User: I have a nanobody designed against an N-acetyltransferase domain-containing protein. How does it sit?

Target: MGRVTAPEPLCSSHQLAEFVSGEVVLDDWLKQRGLKNQALGAARTFVVCKTDTKQVAGFYSLATGSVNHVEATGSLRRNMPDPIPVIILARLAVDESCRGQGLGADLLHDAVLRCYRVSKNIGVRAIMVHALTEEAKGFYLHHGFKASQTQDRTLFLKLPQ

Starting design: QLQLQESGPGLVKPSETLSLTCTVSGGSIKNGSYNWGWIRQPPGKGLEWIGHIFQGLVRIYNPSLENRVTISVDTSKNQFSLKLSSVTAADTAVYYCARAPADTIVIGEDEIDYRGQGTLVTVSS

In silico complex, binder last:
């Protein structure tokens, strides 16, 4: 039984006021800055809504960036250009009412597939993520991300060439 | 107490490279809980985000400037720097270095939790 809609780009018709993820900084960003950033094109936010509504139940945000080759370590550095082009998974959050149903993993899967499709058409080499908490770090590690050796709670996932 | 201080030449000739350094005291730029970057305010205009270091590692640049912007880090001196190449009179502005929360993709006025006093850079012959 589907409890949420398929991921779609954030737009003004989405209802954000009741969104509570347990991380106030993520809630406030979605409510106060999400649409502004979408309009600027600096970040792309994707949402899922509770079925048959526009009430947001979860979201993630993507942006592009680069890592200087000399600052990369381990597998992120090997066989990479300078600078190393990356996609940042800046935010991923699920409404508290929808937790425990695998929605976080589903959102991460959608984000990874979207990045993979992009990498087939432009030279993007990895997904980078920041984990706000140790619990979030564990979530990304469980899903195949690797911890940075130099930056606390920063993780990456190499994309296939 | 955290302090950010801009330094560099106040006058740059057209077509040359603008170069500024931000010295951070009372905190570490290696701290992955924050992003460190550059904003500017041209005369009579609002703040414009230039770029920053996301999570101590990833550079994110304003797309309108990205071909001309380089941000460097010297962790041994707790400094980060801006180079803006091929400047014109349109690059005349007050330049600020700034800190923002870790999840910040674009540093605007609402995202800045600390910034320097600012330094005026004039692009003129």
């Amino acid at each position: 039984m589907g409890r949420v809609t398929a991921p779609e780009p954030l737009c003004s018709s989405h209802q954000l006021a009741e969104f509570v993820s347990g991380e106030v900084v993520l809630d406030d960003w979605l409510k106060q800055r999400g649409l502004k950033n979408q309009a600027l094109g600096a970040a792309r936010t994707f949402v899922v809504c509770k079925t048959d509504t526009k009430q947001v139940a979860g979201f993630y945000s993507l942006a592009t960036g680069s890592v200087n080759h000399v600052e990369a370590t381990g597998s992120l550095r090997r066989n990479m250009p300078d600078p190393i082009p990356v996609i940042i998974l800046a935010r991923l959050a699920v409404d508290e009412s929808c937790r425990g149903q695998g929605l976080g993993a589903d959102l991460l899967h959608d984000a990874v597939l979207r990045c993979y499709r992009v990498s087939k058409n432009i030279g993007v080499r990895a997904i980078m993520v920041h984990a706000l908490t140790e619990e979030a770090k564990g979530f990304y590690l469980h899903h195949g991300f690797k911890a940075s050796q130099t930056q606390d709670r920063t993780l990456f996932l190499k994309l296939p060439q | 107490q955290l302090q950010l201080q801009e330094s560099g030449p106040g006058l740059v000739k057209p077509s040359e490279t603008l170069s500024l350094t931000c010295t951070v005291s009372g905190g570490s730029i290696k701290n992955g809980s924050y992003n460190w970057g550059w904003i500017r305010q041209p005369p009579g205009k609002g703040l414009e985000w230039i770029g920053h270091i996301f999570q101590g590692l990833v550079r994110i640049y304003n797309p309108s400037l990205e071909n001309r912007v380089t941000i460097s880090v010297d962790t041994s001196k707790n400094q980060f720097s801006l180079k803006l190449s091929s400047v014109t009179a349109a690059d005349t502005a007050v330049y600020y270095c700034a800190r923002a929360p870790a999840d910040t993709i674009v540093i605007g006025e609402d995202e800045i939790d600390y910034r320097g006093q600012g330094t005026l850079v004039t692009v003129s012959s």

Reply: It leans on two loops, numbered here sequentially along the chain rather than by an antibody scheme. In CDR2, F54, L57, V58 and I60 cover a largely nonpolar target surface around V67, I88 and M128, while R59 pairs its backbone with the target strand at S66. In CDR3, I105 rests among target alanines, and D103 and E111 form salt bridges with target R91 and R33. Every structure and binding outcome here is computed, not measured.

User: Is binding enhanced by R59T?

Reply: No, predicted binding is greatly diminished. Binder R59 combines its backbone hydrogen bond to target S66 with a salt bridge to target E71. Threonine is short and uncharged, so it cannot replace that bridge, but the variant has no reliable placement from which to read new contacts.

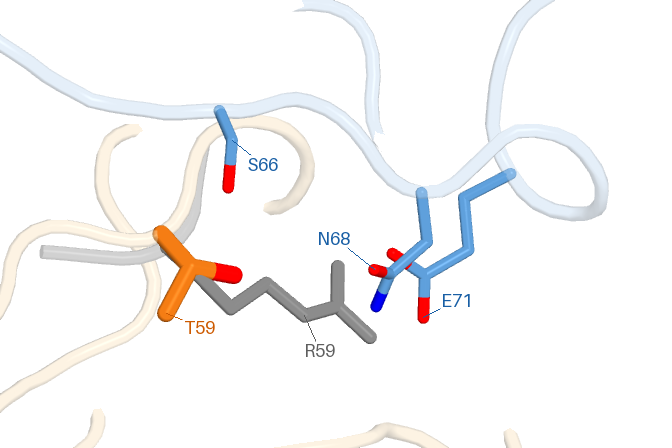
R59T beside target S66, N68 and E71, with the old side chain gray, the new one orange and target residues blue. Here and below, any dashes link polar atoms that lie close in one sampled model; the text counts only contacts that most of the models share.

User: Does G108E gain or lose affinity?

Reply: It gains predicted affinity and becomes the current lead. Glycine at this CDR3 position has no consistent contact, whereas glutamate lies against target K36 and forms a salt bridge with it. Binder D110 also picks up a bridge to target R33.

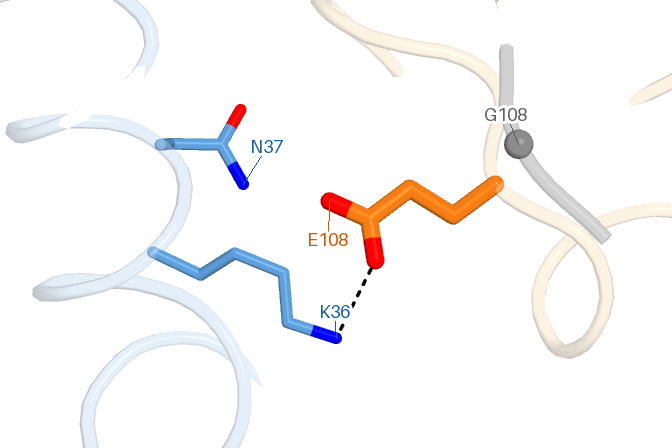
G108E beside target K36 and N37.

User: Does R59Q leave binding unchanged?

Reply: No, predicted binding goes down. Glutamine preserves the backbone bond to target S66 but loses the salt bridge to E71, suggesting that a polar side chain is no substitute for a positive one.

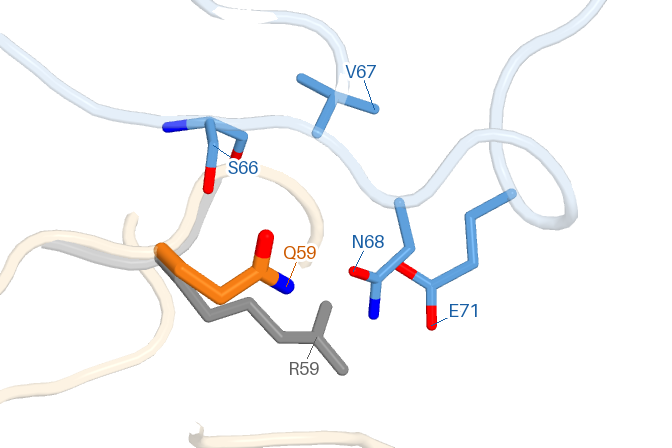
R59Q beside target S66, V67, N68 and E71.

User: Is binding enhanced by I105W?

Reply: No, it is predicted to fall sharply. Isoleucine fits against target A43, A63 and A90, while the tryptophan variant finds no dependable binding position. Its double ring is probably too bulky for that space.

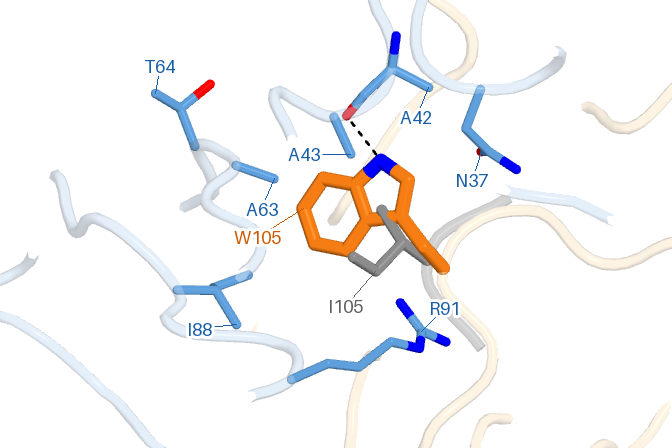
I105W among target residues including A43, A63 and I88.

User: Does I105L gain or lose affinity?

Reply: It gains modelled affinity, and the current lead now carries G108E and I105L. Leucine keeps the alanine contacts and also reaches target S61 and I88. It is the same size as isoleucine but branches farther from the backbone, which seems to fit better.

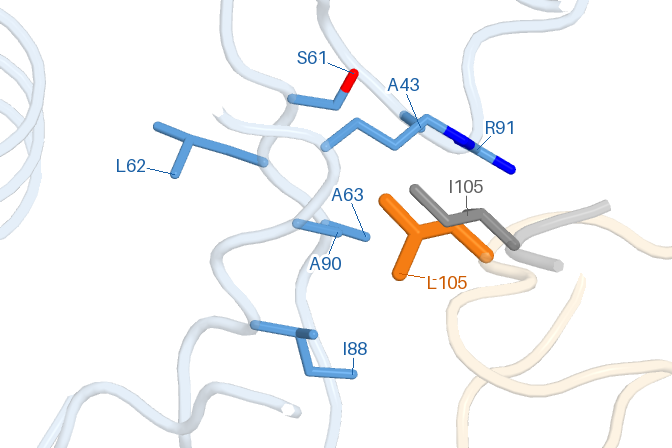
I105L among target A43, S61, A63, I88 and A90.

User: Does L57V leave binding unchanged?

Reply: No, computed binding goes down. In CDR2, leucine touches target V67 and E71, but valine reaches only V67. The shorter side chain probably covers too little of this surface.

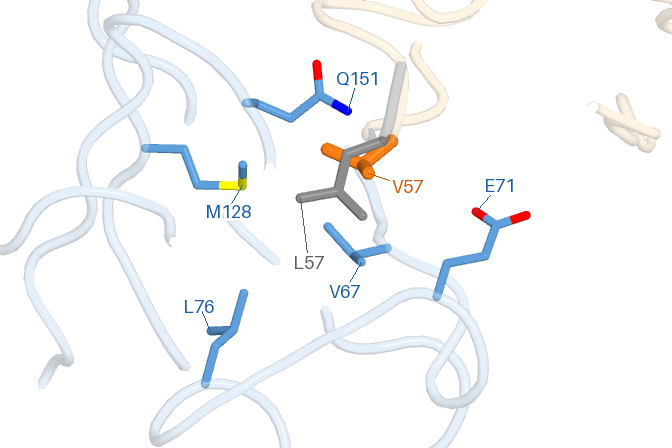
L57V near target V67, E71 and M128.

User: Is binding enhanced by Q55R?

Reply: No, predicted binding is essentially unaltered, so Q55 stays. Either CDR2 residue lies against target H130 and hydrogen-bonds to it. Other shifts may cancel out: binder F54 trades target H130 for M128, for instance, and binder D110 gains a bridge to target K36 as binder L57 leaves target E71.

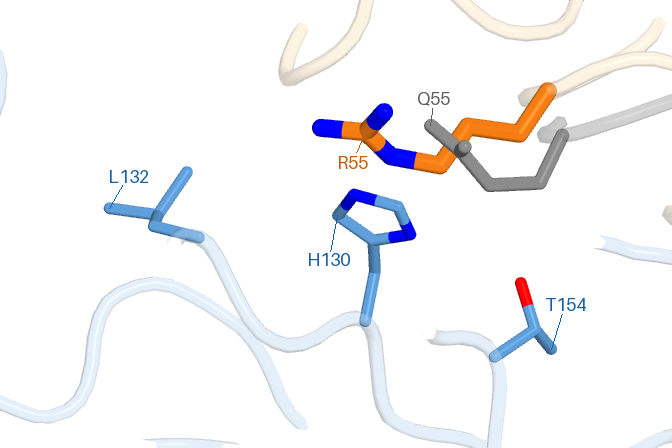
Q55R beside target H130, L132 and T154.

User: Does K30V gain or lose affinity?

Reply: Neither; predicted affinity is conserved, and the edit is not kept. Lysine and valine alike only graze target Q151, so this CDR1 position appears peripheral.

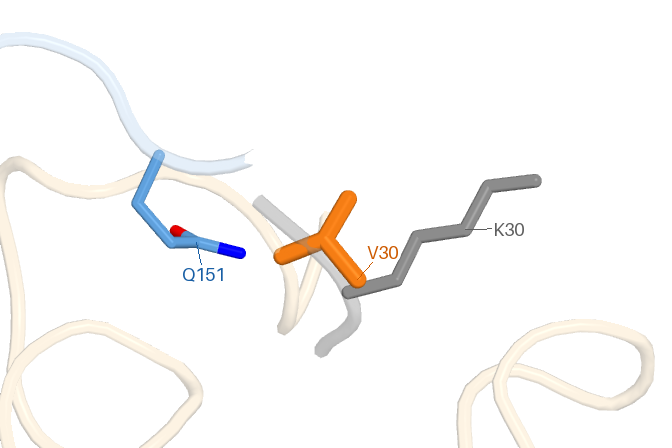
K30V near target Q151.

User: Does L57K leave binding unchanged?

Reply: No, modelled binding goes down steeply. Leucine's packing against target V67 and E71 gives way to hydrogen bonds with the E71 backbone and target T150. These apparently cannot repay the lost nonpolar contact and the likely cost of drawing a charge out of water.

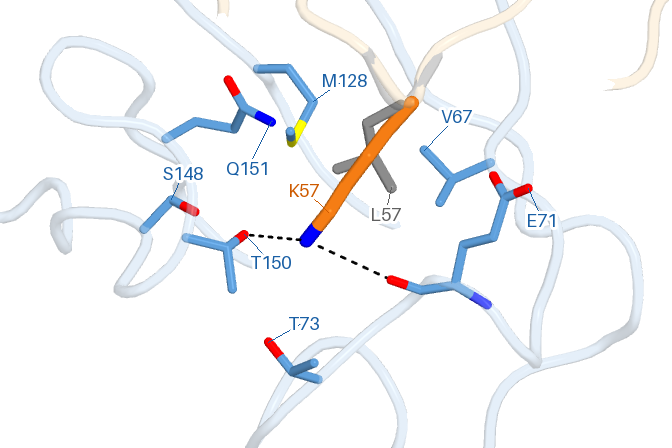
L57K among target residues including V67, E71 and T150.

User: Is binding enhanced by V58L?

Reply: No, it is greatly diminished in the predictions. Binder V58 sits against the target strand from G65 to V67, as well as I88 and M128. With leucine, no trustworthy complex emerges, so even one extra carbon may crowd this part of CDR2.

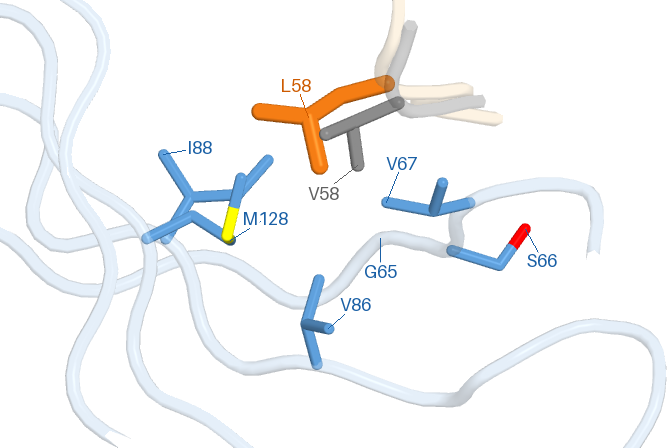
V58L beside target G65, S66, V67, I88 and M128.

User: Does V106F gain or lose affinity?

Reply: It loses a great deal of predicted affinity. Valine in CDR3 touches target A42, and phenylalanine adds N37. However, binder framework residues W49 and P63 lose A42, and binder V58 loses its packing against target S66. Despite a new hydrogen bond from binder I71 to target N68, the ring seems to unseat the surrounding interface.

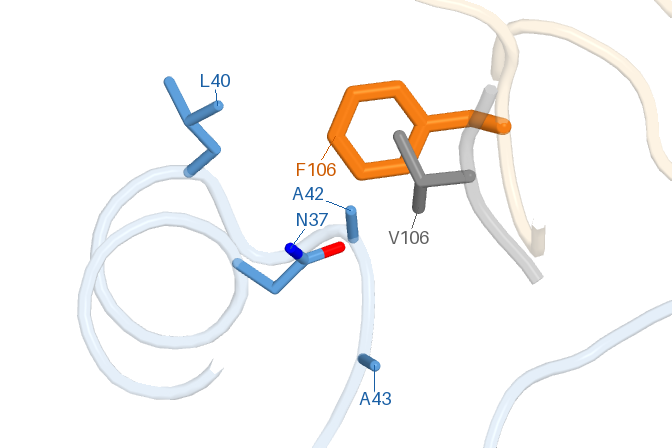
V106F beside target N37, L40, A42 and A43.

User: Does R59I leave binding unchanged?

Reply: No, predicted binding goes down. The backbone bond to target S66 survives, but arginine's bridge to target E71 is gone, and a new one from binder K30 to E71 does not appear to compensate. Losing arginine's bridge fits all three replacements, though the contacts do not explain why threonine fares worst.

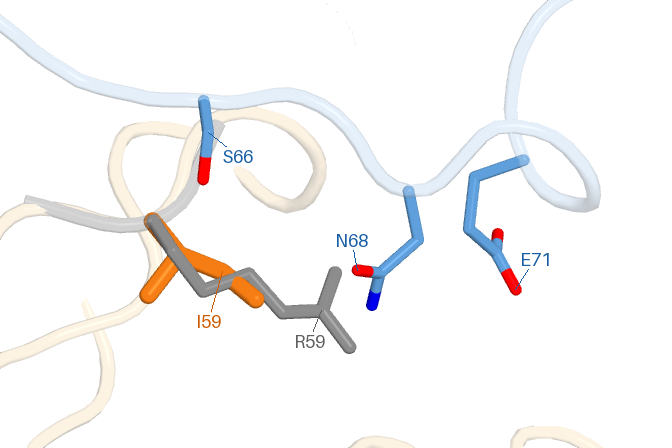
R59I beside target S66, N68 and E71.

User: Is binding enhanced by K30T?

Reply: No, computed binding is essentially unaltered, and K30 stays. Threonine, like lysine, merely brushes target Q151, again suggesting that this side chain contributes little.

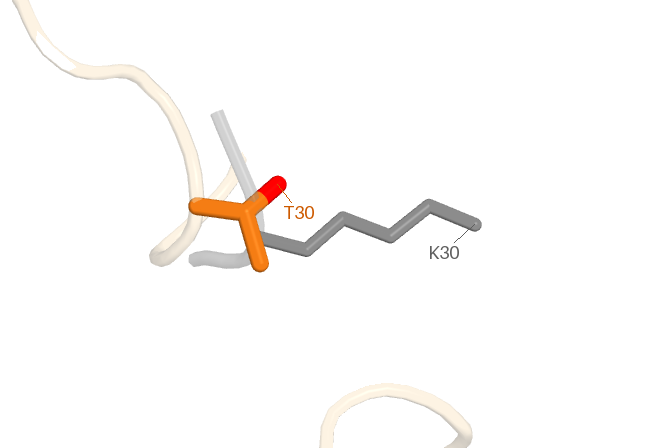
K30T, with no target residue close enough to draw.

User: Does L105D gain or lose affinity?

Reply: It loses predicted affinity heavily. Leucine nestles among target A43, S61, A63, I88 and A90, whereas the aspartate variant cannot be placed with confidence. Burying a negative charge in this mostly nonpolar pocket is probably too costly.

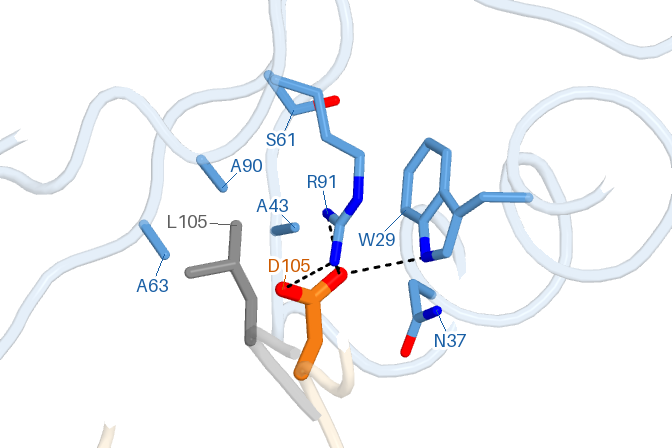
L105D among target A43, S61, A63, A90 and R91.

User: Does V58A leave binding unchanged?

Reply: No, predicted binding goes up, and V58A joins the current lead. Of valine's contacts, alanine retains only target M128, but binder F54 now reaches M128 too, and binder L57 meets target F156. A smaller residue may let its neighbours settle closer.

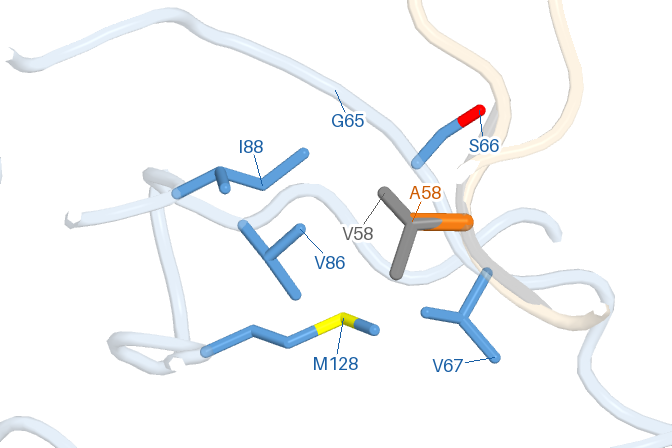
V58A beside target G65, S66, V67, I88 and M128.

User: Is binding enhanced by D103P?

Reply: No, modelled binding is diminished. Proline keeps the backbone hydrogen bond to target R91 but rests against L132 instead of R91. Farther along CDR3, V106 loses target A42 and E108 loses target L40, perhaps because proline's rigid ring reshapes the loop.

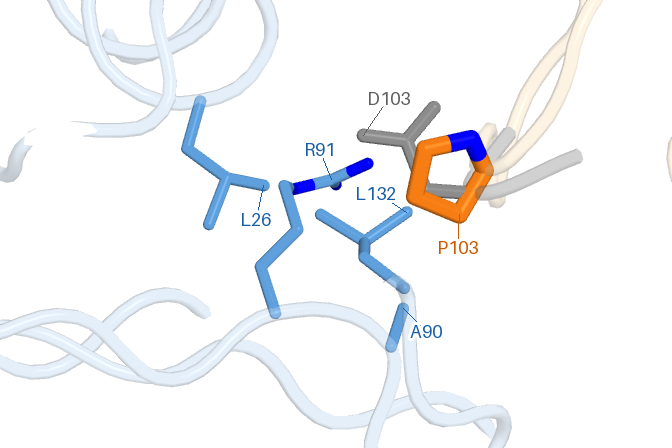
D103P near target L26, A90, R91 and L132.

User: Does A58M gain or lose affinity?

Reply: It loses predicted affinity by a wide margin. Methionine extends beyond target M128 to I88 and T154, and binder V106 gains target L40. Yet binder F54, L57 and L105 lose target M128, F156 and S61, respectively. Bulk here seems to win local contacts at the expense of the overall fit.

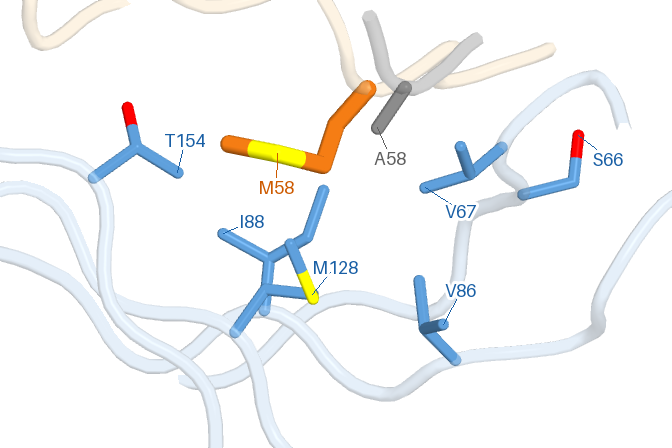
A58M among target residues including I88, M128 and T154.

User: Does E108L leave binding unchanged?

Reply: Yes, predicted binding is about the same, so E108 stays. Leucine gives up the salt bridge to target K36 and a hydrogen bond to target N37, but still lies against K36 and L40. Glutamate's advantage over glycine may therefore owe more to covering this helix than to charge.

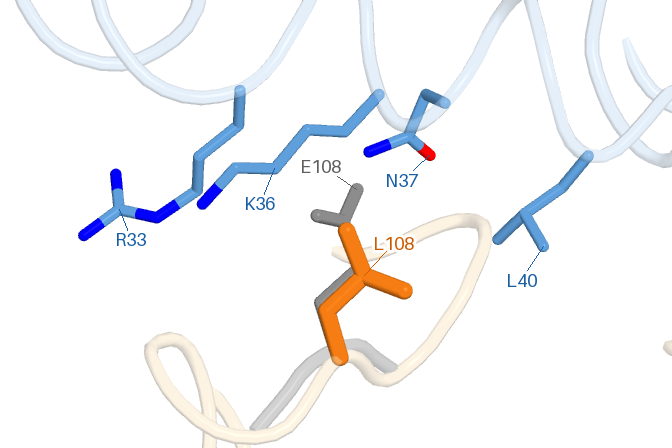
E108L beside target R33, K36, N37 and L40.

User: Which design comes out best overall?

Reply: The one carrying V58A, I105L and G108E. It is predicted to bind far better than the starting design, and its interface is modelled with confidence.

Final design: QLQLQESGPGLVKPSETLSLTCTVSGGSIKNGSYNWGWIRQPPGKGLEWIGHIFQGLARIYNPSLENRVTISVDTSKNQFSLKLSSVTAADTAVYYCARAPADTLVIEEDEIDYRGQGTLVTVSS

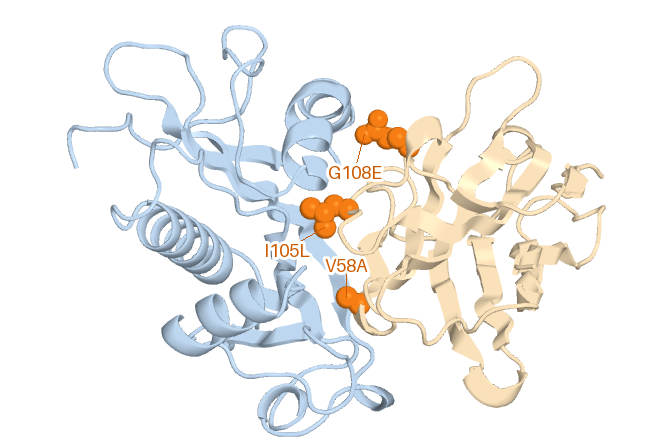
The final complex, with the target pale blue, the binder pale orange and the side chains changed by V58A, I105L and G108E as orange spheres.

User: What does this target want from a binder?

Reply: In CDR2, the predictions favor close nonpolar packing beside a charge pair. Binder F54, L57 and I60 cover the target surface around V67, I88, M128 and F156, with a small alanine at 58 apparently making room. Arginine at 59 pairs with the target's S66 backbone and bridges to its E71, while glutamine or arginine at 55 can hydrogen-bond to target H130.

In CDR3, they favor leucine at 105 for the target's alanine-lined pocket and a compact valine at 106, which shares target A42 with the framework. At 108, either glutamate or leucine serves to cover target K36 and L40. CDR1 position 30 appears tolerant.

The predictions argue against larger side chains at binder positions 58 and 106, a big ring or negative charge at 105, a shorter or positively charged residue at 57, proline at 103, and removal of the positive charge at 59.